# Nanobody against flagellar protein FliT: interface notes

Target, flagellar protein FliT from Pseudomonadota: MNQIFANLNKLENQMQAAFSNQSWDEVEGVDDSINQYCRELMSLVDRGQVDEADAKQAMDNVMALYRSLIELLKSRKDQAGSQLKRLQSEKEAIRQYSRSTFCK

Starting nanobody, numbered sequentially along the chain: QVQLQESGGGLVQPGGSLRLSCAASGFTSRIILLRWYRQAPGEEREFVAFIFSRTGSTNYADSVKGRFTISRDNGKNTLYLQMNSLKPEDTAVYFCVADARSGEPSWGQGTQVTVSS

Computed backbone of the complex, before any changes:
């Protein structure tokens, strides 16, 4: 349980570094890993195997990071739409899960 | 209410330096990302620099790289932009922008920087 949260924190730091260095292949790889851990976290929540408040906070942190990355891509005008679409899709998937799960 | 206030703008000769400050207040959630943008008359807003609050990772527009340095104060919600080797092309209104954990980005009112003989 503590491991999944620690792993997400590490990935968020890696995303910030990769994005700052414009290492787009690394950004894609880190995005895939964050997606994988978020899906596992959702599964743990559905099975009652993690604290729901901790899971919600972790997902909110990912959404906040991705919102910031999306704003950076929109405002720089030098980024391909594919990167923007990837980040938007991931953030929306997390938002939809959170709305259906934590607003019951 | 989140409020951002820029200061430190002014008139400076080419080759000179200025340091802009942006004081943030009213935040109830953690700041994720801090940015500087600028807008010259008749132009769209242009990205200048960003810094991630947690990691301190930074990035700069190519036009300012090596001349400008973004930083923040430890323990305070204050953002800085050190501008060296200023050129007439740097003339603009400079805005600070904050992305907090929740809500829309917050924009300051802007501070004028004029680089002219």
């Amino acid at each position: 349980m503590n491991q999944i949260f620690a792993n997400l924190n590490k990935l968020e730091n890696q995303m910030q570094a990769a994005f700052s260095n414009q290492s787009w292949d690394e950004v894609e790889g880190v995005d895939d890993s964050i997606n994988q851990y978020c899906r596992e976290l959702m599964s743990l929540v559905d099975r009652g195997q993690v604290d729901e408040a901790d899971a919600k906070q972790a997902m909110d942190n990912v959404m906040a990071l991705y919102r910031s990355l999306i704003e950076l891509l929109k405002s720089r005008k030098d980024q391909a739409g594919s990167q923007l679409k990837r980040l938007q899709s991931e953030k929306e998937a997390i938002r939809q899960y959170s709305r259906s799960t934590f607003c019951k | 209410q989140v409020q951002l206030q820029e200061s430190g703008g002014g008139l400076v000769q080419p080759g000179g330096s200025l340091r802009l400050s942006c004081a943030a207040s009213g935040f109830t959630s953690r700041i994720i990302l801090l940015r500087w943008y600028r807008q010259a008359p008749g132009e769209e807003r242009e990205f200048v620099a960003f810094i991630f609050s947690r990691t301190g990772s930074t990035n700069y527009a190519d036009s300012v790289k090596g001349r400008f340095t973004i930083s923040r104060d430890n323990g305070k919600n204050t953002l800085y932009l050190q501008m060296n080797s200023l050129k007439p092309e740097d003339t603009a209104v400079y805005f600070c922008v904050a992305d907090a954990r929740s809500g829309e980005p917050s924009w300051g009112q802007g501070t004028q920087v004029t680089v002219s003989s």

All structures and binding effects described on this page are computed predictions; none has been measured.

## CDR1 facing S68 and L72

The first mutant carries L33->Y. In the starting design, L33 sits in CDR1 and packs against S68 and L72 on the target, a small patch formed by one helix. The mutation is expected to reduce affinity by a large margin, so L33 stays. The model no longer settles on a dependable placement for the nanobody, which leaves no new contacts to read. Tyrosine is bulkier and more polar than leucine, and probably suits this mostly nonpolar spot poorly.

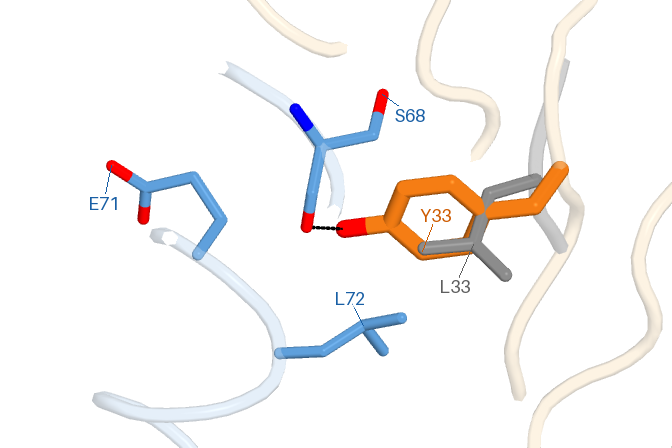
L33->Y in close-up, with the old side chain in gray, the new one in orange and target residues S68, E71 and L72 in blue. These views use one predicted model apiece and draw its polar contacts as dashes; the text follows the consensus of the predictions, so the two can differ.

## The edges of CDR2 and CDR3

The next mutant carries T58->I. T58 lies toward the end of CDR2, where it only grazes the target's S20. By the model, this mutant is about as likely to bind as the current lead, and T58 is kept. I58 makes no more of S20 than threonine did, although the binder's I32, over in CDR1, now rests against the target's A64. A side chain with so little to touch probably has little leverage on binding.

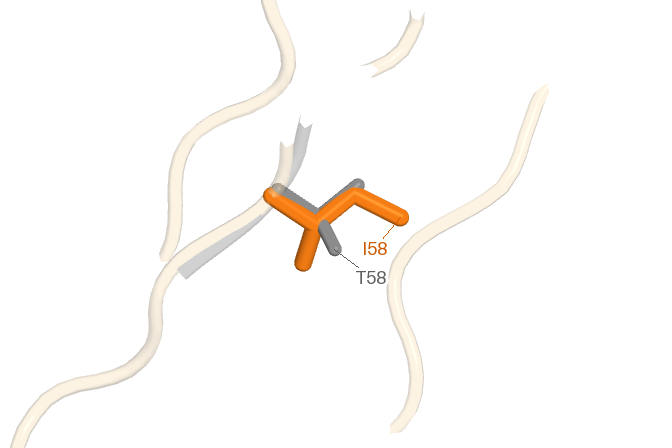
T58->I in close-up; no target residue is close enough to be drawn.

S102->T moves to CDR3, where S102 has only a marginal contact with the target's R67. The predicted affinity is essentially unchanged, and the current lead keeps S102. T102 stays just as marginal beside R67. Threonine is still small and still carries a hydroxyl, so the change in chemistry is likely too mild to matter.

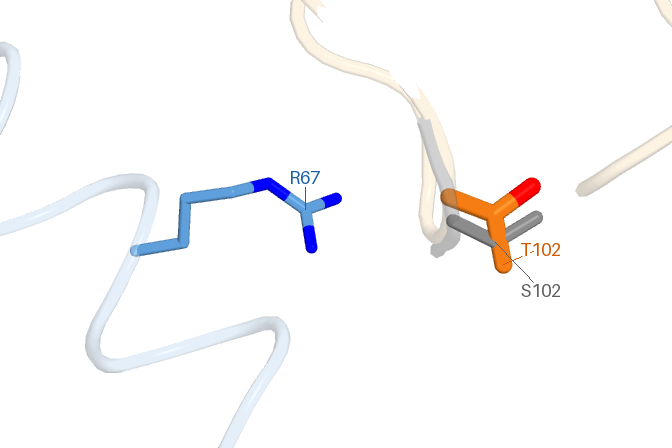
S102->T in close-up, with target residue R67.

T58->L returns to the edge of CDR2, again replacing a threonine that scarcely meets S20. This mutation is expected to enhance affinity, and L58 is carried forward in the new current lead. The contacts do not explain why. L58 is as peripheral as T58 was; I32 gains packing on A64, but the same gain accompanies T58->I, which brings no predicted benefit. The binder's N59 even loses a hydrogen bond to R76.

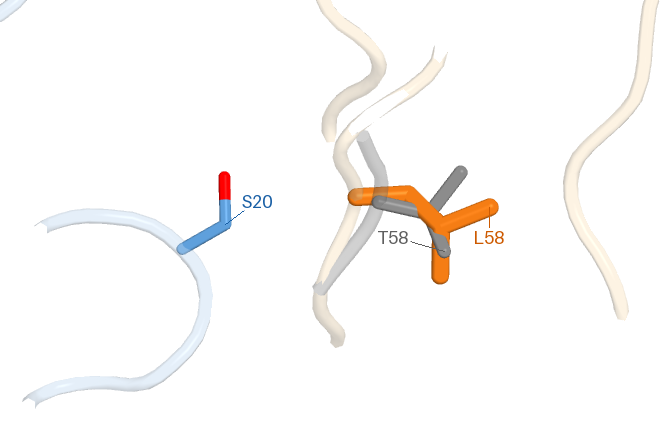
T58->L in close-up, with target residue S20.

## The CDR2 aromatics and T55

Now F52->H, in the middle of CDR2. F52 lays its ring against the target's Q16 and L69, bridging two helices. The mutation is expected to hurt badly, and the current lead keeps F52. No reliable docked arrangement emerges, so there are no contacts to compare. Histidine is aromatic too, but smaller and more polar, which may be a poor exchange beside L69.

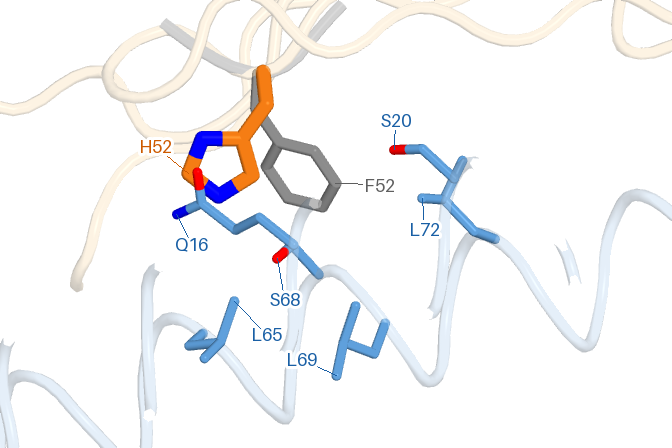
F52->H, laid onto the earlier design's pose, with target residues Q16, S20, L65, S68, L69 and L72.

F52->I tries a nonpolar side chain without a ring in the same place, against Q16 and L69. This mutant is far less likely to bind, by the model, and F52 remains. Once more the nanobody has no trustworthy position on the target. Isoleucine is greasy enough for L69, so the loss of the flat aromatic ring is the likelier problem.

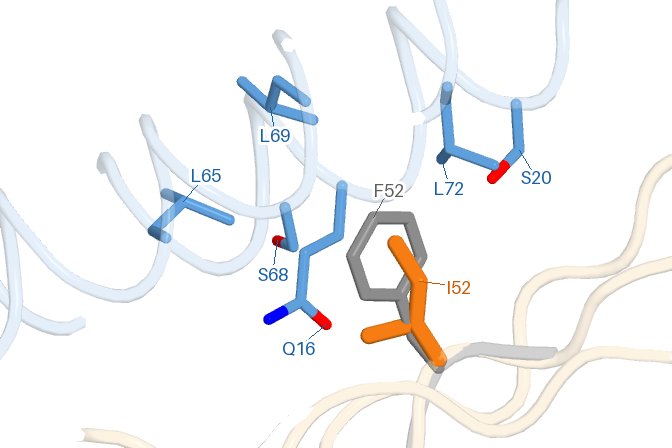
F52->I, laid onto the earlier design's pose, with target residues Q16, S20, L65, S68, L69 and L72.

F52->Y keeps the ring and adds a hydroxyl group, at the same contacts with Q16 and L69. A steep drop in affinity is predicted, and F52 is retained. The model again fails to place the binder with any assurance. Since the ring is preserved, the added polar group is the natural suspect: this position may have no room, or no partner, for it.

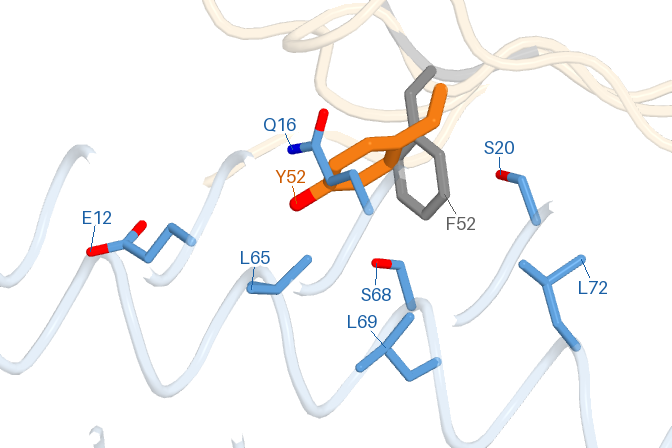
F52->Y, laid onto the earlier design's pose, with target residues E12, Q16, S20, L65, S68, L69 and L72.

F50->G removes a neighboring CDR2 ring, one that packs on the target's S20 and L72. The mutant is expected to bind far more weakly, so F50 stays in the current lead. G50 has no lasting contact with the target. The binder's F47 moves onto L72 and N59 makes new contacts with S20, while R35 loses its packing on L72. These shifts apparently cannot make up for the missing side chain.

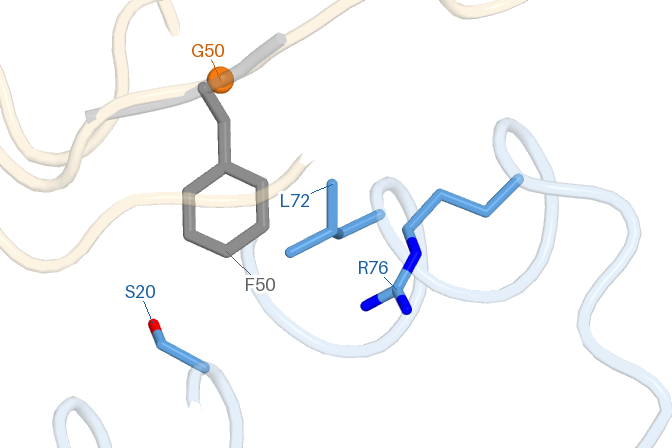
F50->G in close-up, with target residues S20, L72 and R76.

T55->S is a small trim in CDR2. T55 packs on the target's N13 and Q16 and also hydrogen-bonds to Q16. The mutation is expected to reduce affinity, and T55 is kept. S55 holds on to both its hydrogen bond and its packing at Q16, but the contact with N13 disappears. Serine lacks threonine's methyl group, which plausibly accounts for the lost packing.

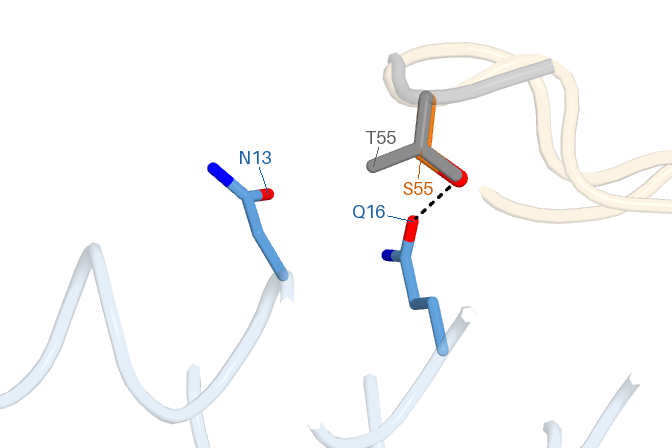
T55->S in close-up, with target residues N13 and Q16.

## CDR3 beside D60 and R67

S102->Y puts a large aromatic side chain where S102 makes only slight contact with R67. This mutant is more likely to bind, by the model, and becomes the current lead, now carrying L58 and Y102. Y102 reaches the target's D60, packing on it and forming a hydrogen bond. Tyrosine's size and its hydroxyl group probably turn a near-idle position into a working one.

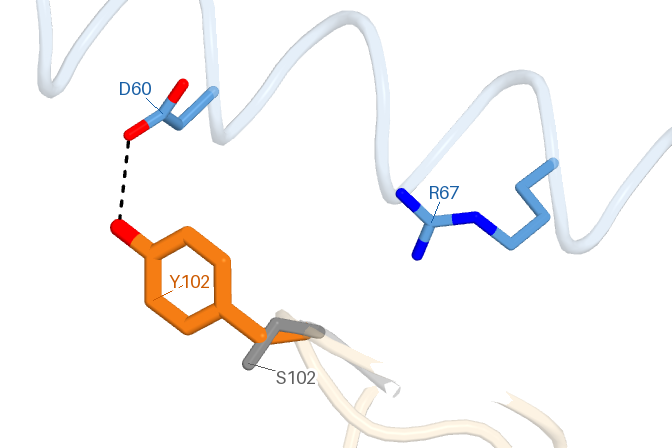
S102->Y in close-up, with target residues D60 and R67.

G103->T changes the next residue along CDR3, a glycine that sits at the margin of R67. No real change in affinity is predicted, and G103 stays. T103 forms a hydrogen bond to R67 through its own backbone, but the binder's R101 gives up its backbone hydrogen bond to the same residue, and F52 loses its packing on L65. The gain and the losses may roughly cancel.

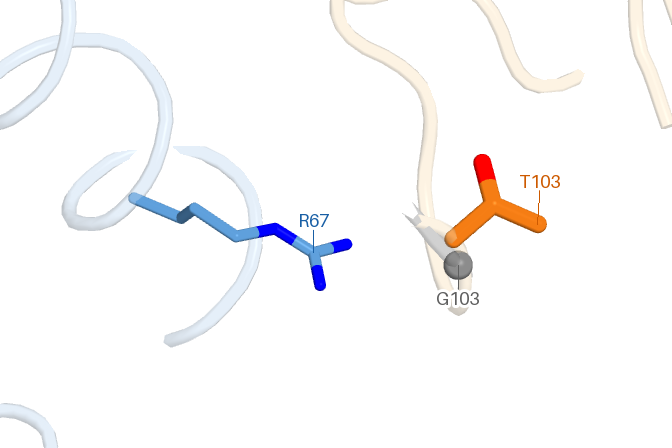
G103->T in close-up, with target residue R67.

## Positions 33, 58 and 52 in the current lead

L33->V shortens the CDR1 side chain that packs on S68 and L72. The model expects affinity much like that of the current lead, which keeps L33. V33 only skims S68, and F52 loses its packing on L65. Elsewhere, the binder's E44 pairs its charge with the target's K77, F50 packs on F19, and the backbone of Y60 hydrogen-bonds to R76. Valine is smaller but still nonpolar, so the site seems to tolerate it.

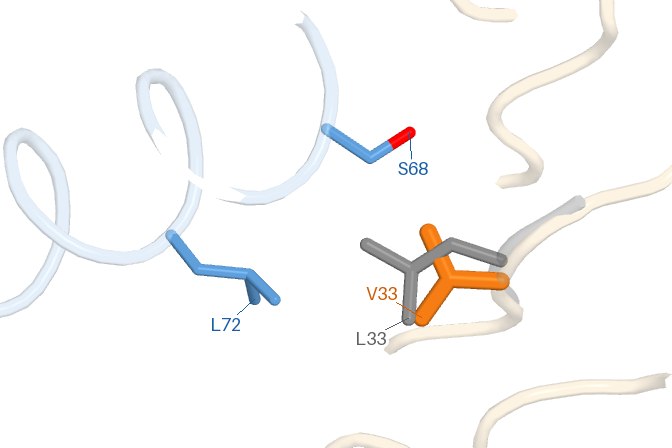
L33->V in close-up, with target residues S68 and L72.

L33->Y is now tested alongside L58 and Y102, with L33 again packed on S68 and L72. The mutation is expected to hurt severely, and L33 stays. As in the starting design, tyrosine leaves the model without a convincing pose. The result fits the earlier inference that extra bulk and polarity are unwelcome here.

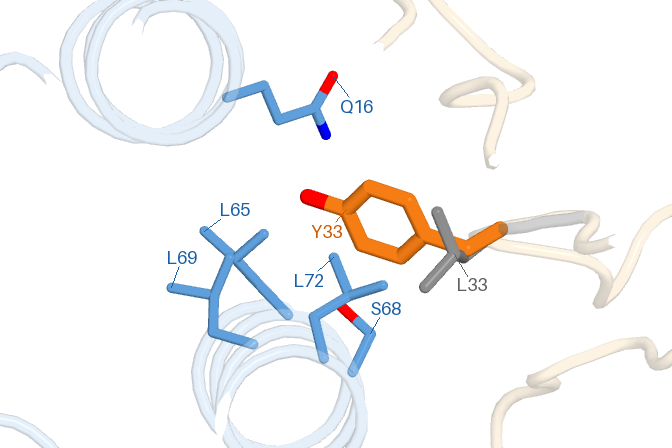
L33->Y, laid onto the earlier design's pose, with target residues Q16, L65, S68, L69 and L72.

L58->R swaps the nonpolar side chain at the edge of CDR2 for a long, positively charged one. L58 itself barely meets S20. Predicted affinity holds level, and L58 remains in the current lead. R58 is equally marginal against S20 and finds no new partner, so the contacts give no reason to prefer either residue.

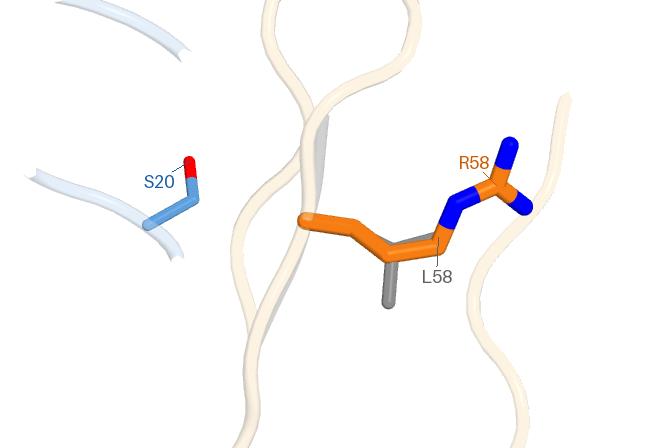
L58->R in close-up, with target residue S20.

F52->L revisits the central CDR2 ring, which in the current lead packs on Q16, L65 and L69. The mutant is expected to lose a great deal of affinity, and F52 is kept. The computed complex gives no dependable binding position. Leucine is nonpolar but has no ring, so greasiness alone does not appear to be enough here.

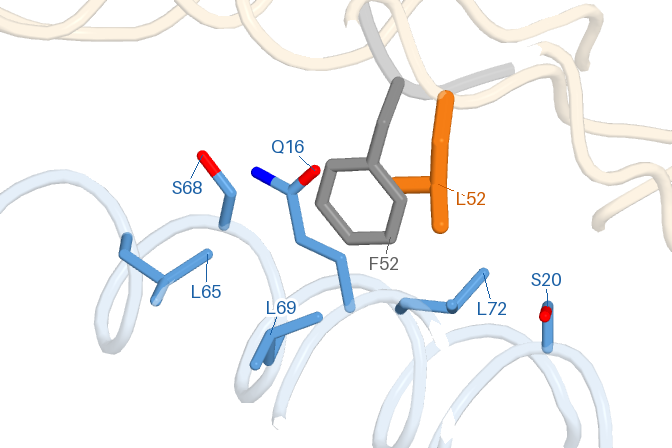
F52->L, laid onto the earlier design's pose, with target residues Q16, S20, L65, S68, L69 and L72.

## CDR1 and CDR3 around A64

I32->F + R101->Y changes two loops at once. I32, in CDR1, packs on the target's A64; R101, in CDR3, also packs on A64 and hydrogen-bonds to R67 through its backbone. Together the mutations are expected to enhance affinity, and both enter the new current lead. F32 spreads over A64, L65 and S68, while Y101 packs on N61. F47 gains L72, F50 gains F19, and the backbone of Y60 bonds to R76; in return, L33 lets go of S68 and L72, and F52 of L69. The larger aromatic surface may help, but the two mutations are not tested separately, so neither can be credited alone.

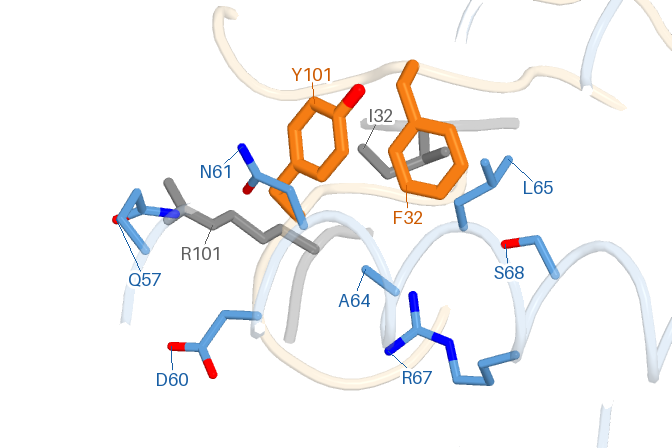
I32->F + R101->Y in close-up, with target residues Q57, D60, N61, A64, L65, R67 and S68.

## The best design

The overall best is this last lead, with I32->F, T58->L, R101->Y and S102->Y. It is predicted to bind far better than the starting nanobody.

Best design: QVQLQESGGGLVQPGGSLRLSCAASGFTSRIFLLRWYRQAPGEEREFVAFIFSRTGSLNYADSVKGRFTISRDNGKNTLYLQMNSLKPEDTAVYFCVADAYYGEPSWGQGTQVTVSS

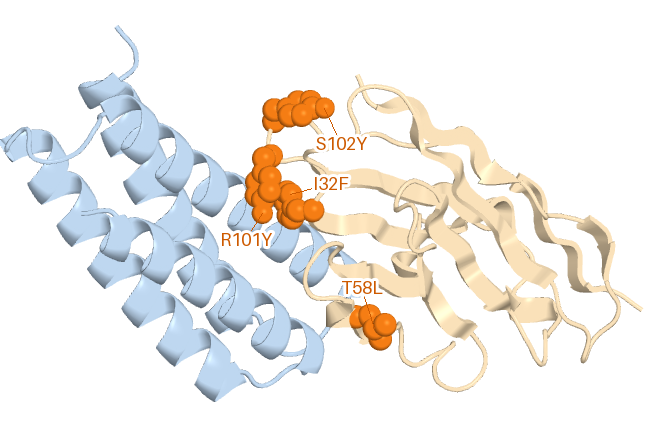
The whole complex, with the target in pale blue, the binder in pale orange and the side chains that differ from the start as orange spheres.

## What this target wants from a binder

The predictions favor a nonpolar, aromatic core facing FliT's helices. Position 52 matters most clearly: phenylalanine is needed there, and histidine, tyrosine, isoleucine and leucine are all predicted to fail. Position 50 also needs its phenylalanine side chain against S20 and L72; glycine is costly, though no other replacement is tested. Position 33 should stay nonpolar and modest in size: leucine and valine come out alike, while tyrosine is strongly disfavored in both backgrounds.

Around this core, threonine at 55 is favored over serine for its reach to both N13 and Q16. At 102, a tyrosine that can engage D60 is favored, whereas a small hydroxyl residue adds little. Phenylalanine at 32 and tyrosine at 101 look favorable as a pair, with their separate shares unknown. Position 58 is forgiving: leucine is favored over threonine, but arginine matches leucine, and no contact explains the preference.

The main things to avoid are polar groups or missing rings at 52, an empty position 50, and tyrosine at 33.